# Editing a nanobody against a bacterial DUF3577 protein

A phenylalanine in a loop near the end of the target chain was the only aromatic residue in this binding site, which also took in part of a helix and a strand. The target was a bacterial DUF3577 domain-containing protein, and the binder was a 113-residue nanobody.

Target sequence: MNDESKYFDLHTTGVGYLQRVQEVEPEDGSPYLSVTIAALRGRSGAVQYTHFECAVIGSKAQATVRELQCAVEGKLKVLIGFTISNLAAETFAYEGGELNGQRAVRLNGRLLRISYAKVDGQPFVTQ

Starting nanobody: DVQLQASGGGSVQAGGSLRLSCVASQNLSRFGLVGWYRQVPGSQRERVALILSGNLLYAGSVEGRFTISRDNAKNSIYLQMNNLKPEDSAVYYCRAESKRLYWGQGTQVTVSS

Modelled complex:
Amino acid sequence: MNDESKYFDLHTTGVGYLQRVQEVEPEDGSPYLSVTIAALRGRSGAVQYTHFECAVIGSKAQATVRELQCAVEGKLKVLIGFTISNLAAETFAYEGGELNGQRAVRLNGRLLRISYAKVDGQPFVTQ
Amino acid sequence: DVQLQASGGGSVQAGGSLRLSCVASQNLSRFGLVGWYRQVPGSQRERVALILSGNLLYAGSVEGRFTISRDNAKNSIYLQMNNLKPEDSAVYYCRAESKRLYWGQGTQVTVSS
């Protein structure tokens, strides 16, 4: 059950590619579904991308993402119409690896709704 | 683990038909994505037809000529190939995916002019 009544209506809508689907199991919380969305921006002839890291909140959105997960993992082009709430930028520092200590920015949000999906340009109907 | 056994390939004249079969060693309902890819020597495998949660996805080059189906009772995926053309000649591989990706061993399809 989503408790969106606790959140202000800061909504971001658009179209983007679903690039990663991951089940996250925090130590002190319930598992949740996380996605990376490469949202299309700029002019149609010179497309640029803004990446959003979203917890999948809406129950229908969760079901749709799970149906599409194999397509994403199979490297098919999965395009979605999305509604994200509570979008925010957060800074972080890499811990470990070659980038250890370097600071970066992450755009985080709450994926509420998927209005449509296409897989390799073909409309996808949710079951 | 999961085994996929592909069969039904062969030689046929252009305009002919073939039916490919792929039998899975486990219940097909476990797989969110099943279907067929094909490969000619020196190229990457390309998508031919897939079933994703009841959605049928075809490569543009085969749409209208090929039909993918599944029979969960027989743990089988089928590809009916009609009006075959020489450019359809390839090794056809069945594929199934859930948590891991599984490929069949391939079956050769040869279409002569």
């Amino acid at each position: 059950m989503n408790d969106e009544s606790k959140y202000f209506d800061l909504h971001t809508t658009g179209v983007g590619y679903l690039q990663r689907v991951q089940e996250v199991e925090p130590e002190d919380g319930s598992p949740y579904l996380s996605v990376t969305i490469a949202a299309l921006r700029g002019r149609s002839g010179a497309v640029q991308y803004t990446h959003f890291e979203c917890a999948v909140i809406g129950s229908k959105a969760q079901a749709t993402v799970r149906e599409l997960q194999c397509a994403v993992e199979g490297k098919l082009k999965v395009l979605i119409g999305f509604t994200i709430s509570n979008l925010a930028a957060e800074t972080f520092a890499y811990e470990g690896g070659e980038l250890n200590g370097q600071r970066a920015v992450r755009l985080n949000g709450r994926l509420l709704r998927i209005s449509y999906a296409k897989v390799d340009g073909q409309p996808f109907v949710t079951q | 683990d999961v085994q996929l056994q592909a069969s039904g390939g062969g030689s046929v004249q252009a305009g002919g038909s073939l039916r490919l079969s792929c039998v899975a060693s486990q219940n097909l309902s476990r797989f969110g994505l099943v279907g067929w890819y094909r490969q000619v020597p020196g190229s990457q495998r390309e998508r031919v037809a897939l079933i994703l949660s009841g959605n049928l996805l075809y490569a543009g080059s085969v749409e209208g000529r090929f039909t993918i189906s599944r029979d969960n009772a027989k743990n089988s995926i089928y590809l009916q190939m009609n009006n075959l053309k020489p450019e359809d000649s390839a090794v056809y591989y069945c594929r199934a995916e859930s948590k891991r990706l599984y490929w069949g061993q391939g079956t050769q399809v040869t279409v002569s002019s």

Every structure and every effect on binding here was computed, not measured. Nanobody numbering is sequential along the chain.

At the start, CDR2 supplied most of the interface. Its Leu52, Ser53 and Asn55 gathered around that aromatic residue, target Phe124, while its Leu57 rested on target Val119 and Gln122. Binder Arg47 formed a salt bridge with target Asp120, and binder Leu33 and Glu97 met the helix at Cys70. Each variant was compared with the parent sequence, meaning the best design up to that point.

## 1. Ser98Gly

Ser98Gly was flagged as possibly making no difference to predicted affinity. In CDR3, the binder's serine had only grazed target Cys70 and Glu73, and glycine still grazed Cys70. The hydroxyl apparently contributed little, and the edit was not kept.

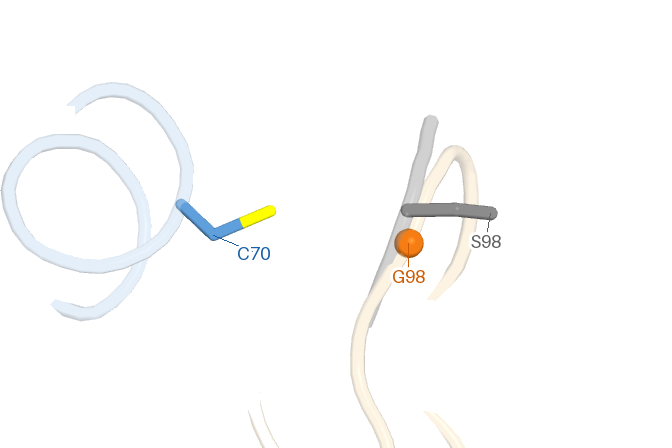
Ser98Gly beside target Cys70, with the old side chain in gray, the new in orange and target residues in blue. In every panel, a dashed line is a polar contact in that particular model; the discussion ignores those that don't recur across predictions.

## 2. Gly32Arg + Gly54Pro

Gly32Arg + Gly54Pro was expected to weaken binding greatly. Binder Gly32 in CDR1 had brushed target Cys70, and Gly54 in CDR2 had brushed target Gln127. The variant could not be placed reliably. Arginine might have crowded the helix, or proline might have distorted CDR2, but the pair left those possibilities unresolved.

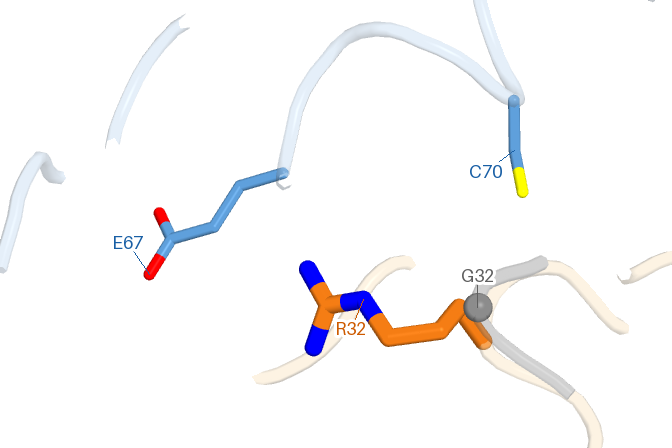
Gly32Arg with target Glu67 and Cys70.

## 3. Gly32Trp

For Gly32Trp, the prediction read: probably a far worse binder. Glycine's light touch on target Cys70 gave way to a complex too uncertain to interpret. This time binder position 32 had changed alone, suggesting either little room beside the helix or a loop shape that needed glycine.

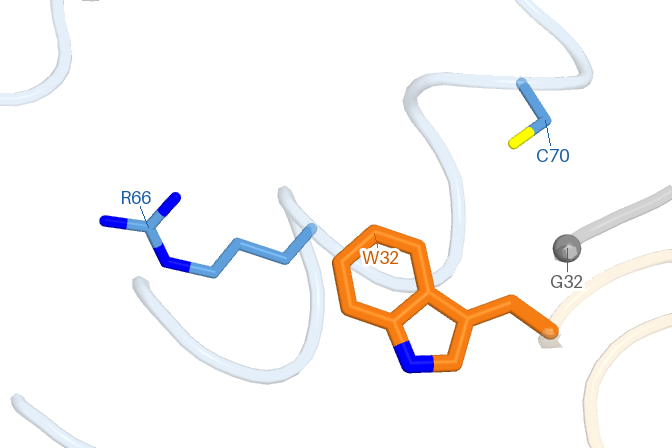
Gly32Trp with target Arg66 and Cys70.

## 4. Ser53Asp

In the Ser53Asp variant, modelled binding was far weaker than in the parent sequence. The CDR2 serine had leaned on target Phe124 and made a backbone hydrogen bond to target Gln127. With aspartate, no dependable arrangement emerged. A negative charge near target Glu67 was one plausible difficulty.

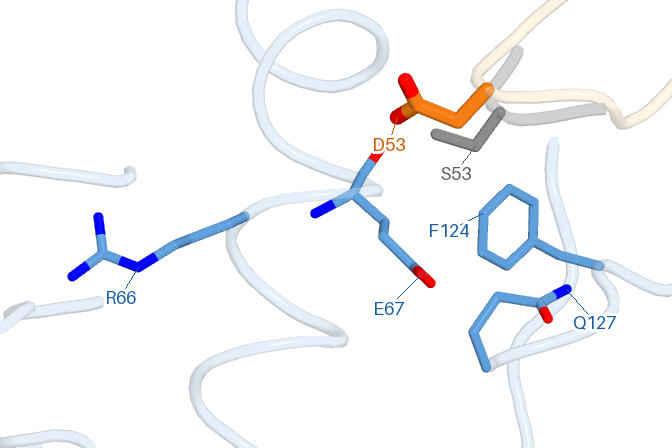
Ser53Asp with target Arg66, Glu67, Phe124 and Gln127.

## 5. Asn55Gln

With Asn55Gln, predicted binding came out stronger than for the parent sequence. Both amides, reaching from CDR2, lay against target Phe124 and Val125 and hydrogen-bonded to the Val125 backbone. Elsewhere, binder Ser53 gained a hydrogen bond to the backbone of target Glu67, while binder Leu33, Arg47 and Leu50 lost their packing against target Cys70, Asp120 and Leu76, respectively.

Glutamine's extra methylene may have let the nanobody settle differently while keeping its hold on the loop. The edit was carried forward.

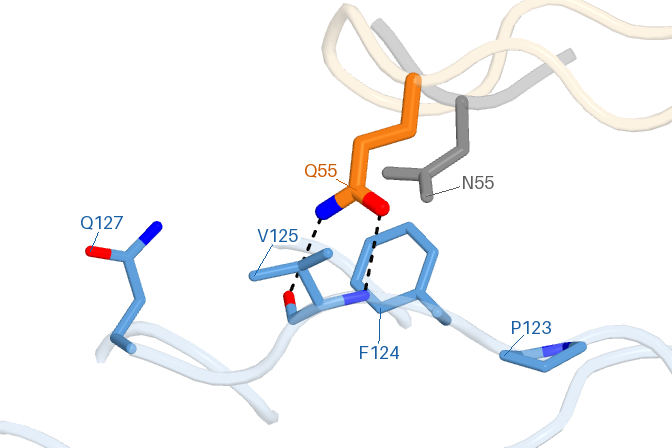
Asn55Gln with target Pro123, Phe124, Val125 and Gln127.

## 6. Ser98Gly

On the new parent sequence, Ser98Gly was flagged as possibly neutral for computed affinity. The position kept a faint contact with target Glu73 and lost the one with Cys70. Binder Leu56 gained a backbone hydrogen bond to target Gln122, to no evident benefit, and serine stayed.

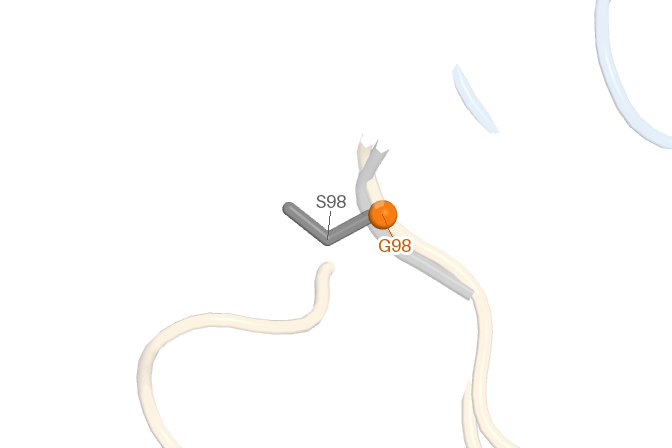
Ser98Gly, with no target residue close enough to be drawn.

## 7. Gln55Val + Glu97His

Gln55Val + Glu97His was expected to weaken binding sharply. Valine still met target Phe124 but lost both the packing and the hydrogen bond at Val125. In CDR3, glutamate had sat near the like charge of target Glu73 and hydrogen-bonded to the backbone of target Gly74; histidine instead rested on Cys70 and Glu73. Losing the amide was a plausible cost, although neither edit was tested alone.

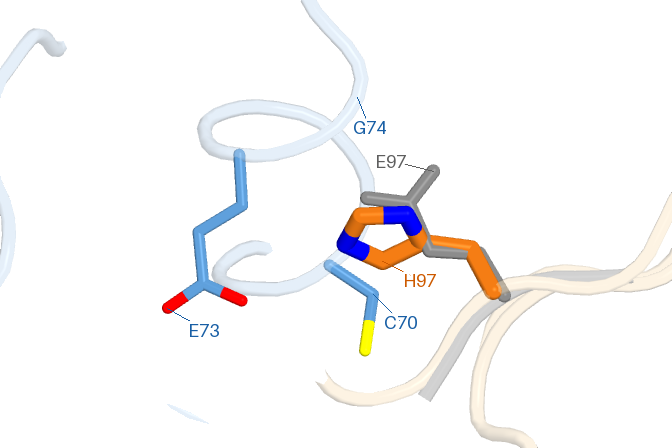
Glu97His with target Cys70, Glu73 and Gly74.

## 8. Glu97Gln

The prediction marked Glu97Gln as probably a better binder. Glutamine kept roughly the same shape but removed the negative charge beside target Glu73. It gave up the hydrogen bond to target Gly74 and settled against Cys70, which binder Leu33 also regained. Relief of charge repulsion was a likely explanation, and the edit joined Asn55Gln in the parent sequence.

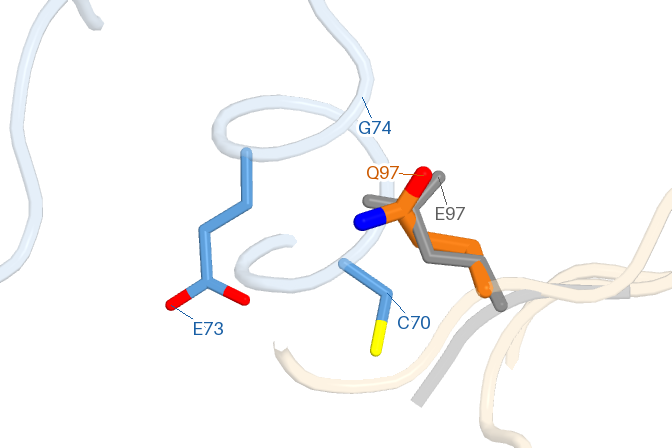
Glu97Gln with target Cys70, Glu73 and Gly74.

## 9. Ser53Arg

In the Ser53Arg variant, computed binding was weaker than in the parent sequence. Arginine preserved serine's packing against target Glu67 and the hydrogen bond to its backbone, and even added contact with target Phe124. Those contacts did not explain the loss, though confining a long, flexible side chain might have carried a cost.

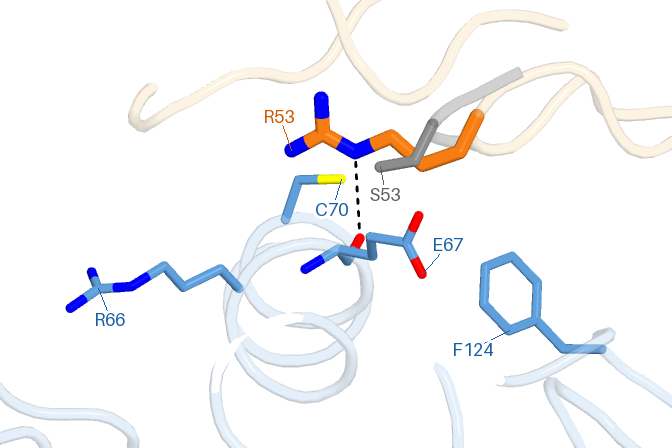
Ser53Arg with target Arg66, Glu67, Cys70 and Phe124.

## 10. Ala59Val

With Ala59Val, modelled binding came out about equal to that of the parent sequence. Either residue at this CDR2 position only skimmed target Gln122, so the added bulk seemingly found little to do. Binder Arg47 lost a hydrogen bond to Gln122 without an evident penalty, and alanine was retained.

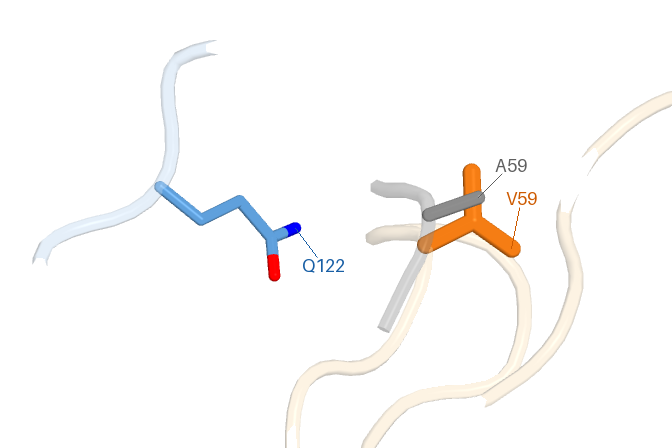
Ala59Val with target Gln122.

## 11. Gly32Asn

Gly32Asn was flagged for a possible large loss of predicted affinity. Where the binder's glycine had just reached target Cys70, asparagine left the docking uncertain. Even a modest polar side chain thus fared like tryptophan, strengthening the inference that this spot needed glycine's small size or backbone freedom.

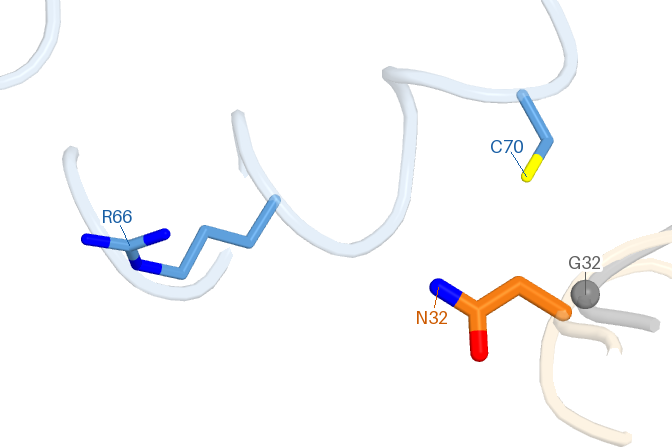
Gly32Asn with target Arg66 and Cys70.

## 12. Ser53Thr + Ser98Val

Ser53Thr + Ser98Val was expected to weaken binding greatly. Threonine stayed against target Glu67 but lost the hydrogen bond to its backbone. Valine, like serine, hardly touched target Cys70 and Glu73, while binder Gln97 lost its packing against Cys70. Both new side chains branched close to the backbone, and either could have disturbed the fit.

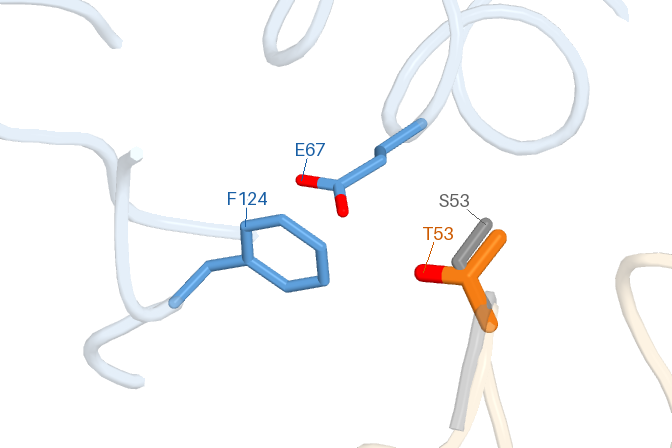
Ser53Thr with target Glu67 and Phe124.

## 13. Ser98Gly + Leu101Gly

For Ser98Gly + Leu101Gly, the prediction read: probably a far better binder. The contacts did not account for it. Binder position 98 still grazed target Cys70 and Glu73, position 101 had no steady target contact before or after, and binder Leu33 and Gln97 lost their packing against Cys70.

Two glycines may have allowed CDR3 a more suitable shape. Ser98Gly alone had appeared neutral on earlier parent sequences, but Leu101Gly was never isolated, so the credit belonged to the pair. Both edits were carried forward.

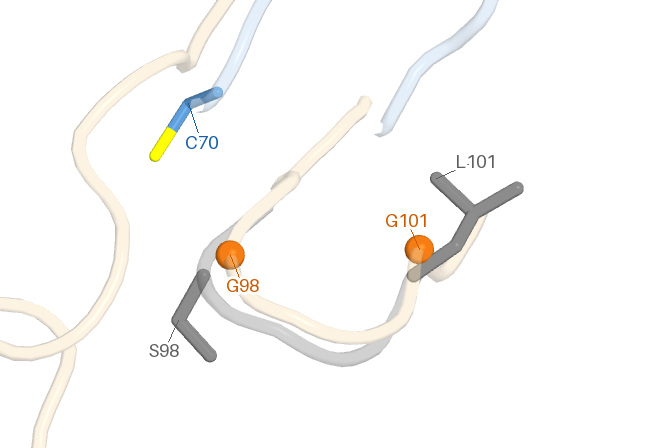
Ser98Gly + Leu101Gly with target Cys70.

## 14. Ser53Tyr + Gly98Glu

In the Ser53Tyr + Gly98Glu variant, predicted binding was far weaker than in the parent sequence. Tyrosine lay against target Glu67 and Cys70 but lacked serine's hydrogen bond to the Glu67 backbone. Glutamate kept glycine's slight contacts while bringing a negative charge near target Glu73. Either could have hurt, and new packing by binder Leu50, Leu57 and Gln97 did not compensate.

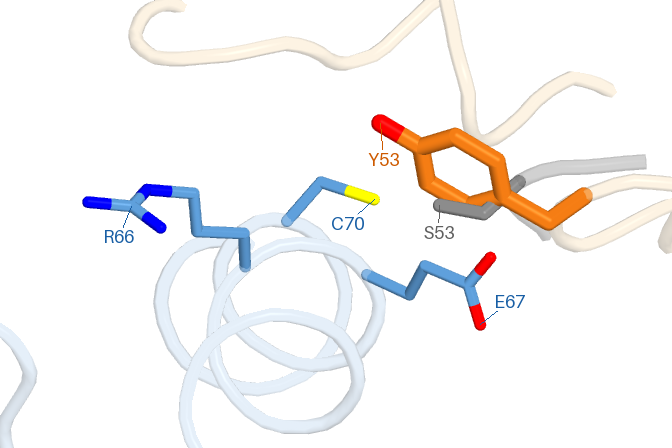
Ser53Tyr with target Arg66, Glu67 and Cys70.

## 15. Leu57Trp

With Leu57Trp, computed binding came out weaker than for the parent sequence. The CDR2 leucine had rested on target Val119, whereas tryptophan lay against target Gln122. Trading a hydrophobic partner for a polar one probably cost more than binder Arg47 recovered by packing against target Asp120.

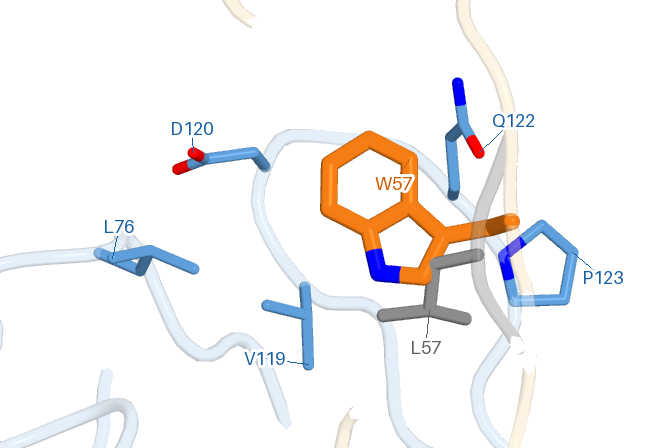
Leu57Trp with target Leu76, Val119, Asp120, Gln122 and Pro123.

## 16. Leu52Arg

Leu52Arg was flagged for a possible large drop in predicted affinity. This CDR2 leucine had nestled among target Ala71, Val119 and Phe124, and with arginine no trustworthy complex emerged. That nonpolar patch presumably could not accommodate a long, charged side chain, and leucine stayed.

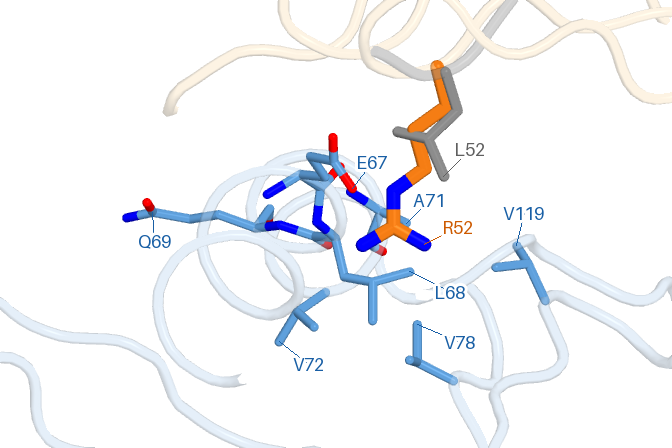
Leu52Arg laid onto the earlier design's pose, with target residues including Glu67, Leu68, Ala71 and Val119.

## What this target wanted from a binder

The best design carried Asn55Gln + Glu97Gln + Ser98Gly + Leu101Gly. It was predicted to bind far better than the starting nanobody, with a confidently modelled interface.

Final nanobody: DVQLQASGGGSVQAGGSLRLSCVASQNLSRFGLVGWYRQVPGSQRERVALILSGQLLYAGSVEGRFTISRDNAKNSIYLQMNNLKPEDSAVYYCRAQGKRGYWGQGTQVTVSS

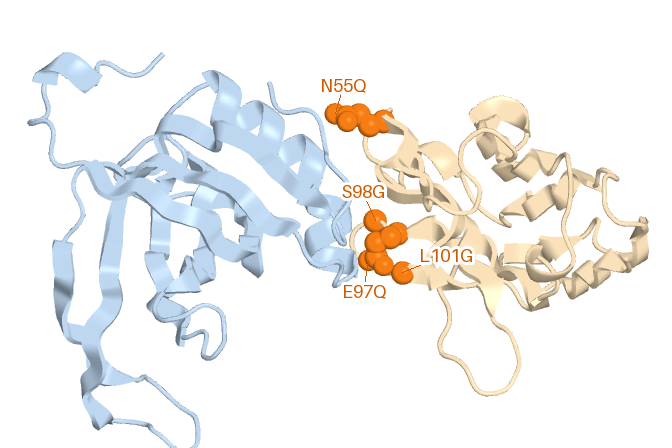
The whole final complex, with the target in pale blue, the binder in pale orange and side chains that differ from the start as orange spheres.

The predictions favored an interface carried by CDR2. Leucine suited binder position 52, against target Ala71, Val119 and Phe124, and position 57, against Val119. Two neutral polar side chains held the target's backbone: the small Ser53 at target Glu67 and the longer Gln55 at target Val125. Beyond CDR2, binder Leu33 met target Leu76, and binder Arg95 and Gln97 met target Gly74, with Arg95 hydrogen-bonding to its backbone. The predictions also favored glycine at binder position 32, a neutral amide over an acid at 97, and glycines together at 98 and 101.

They argued against adding a side chain at 32, putting a charge at 52, replacing serine with larger or charged residues at 53, and placing a bulky ring at 57. Extra contacts alone were a poor guide, since several variants gained them while their predicted binding fell.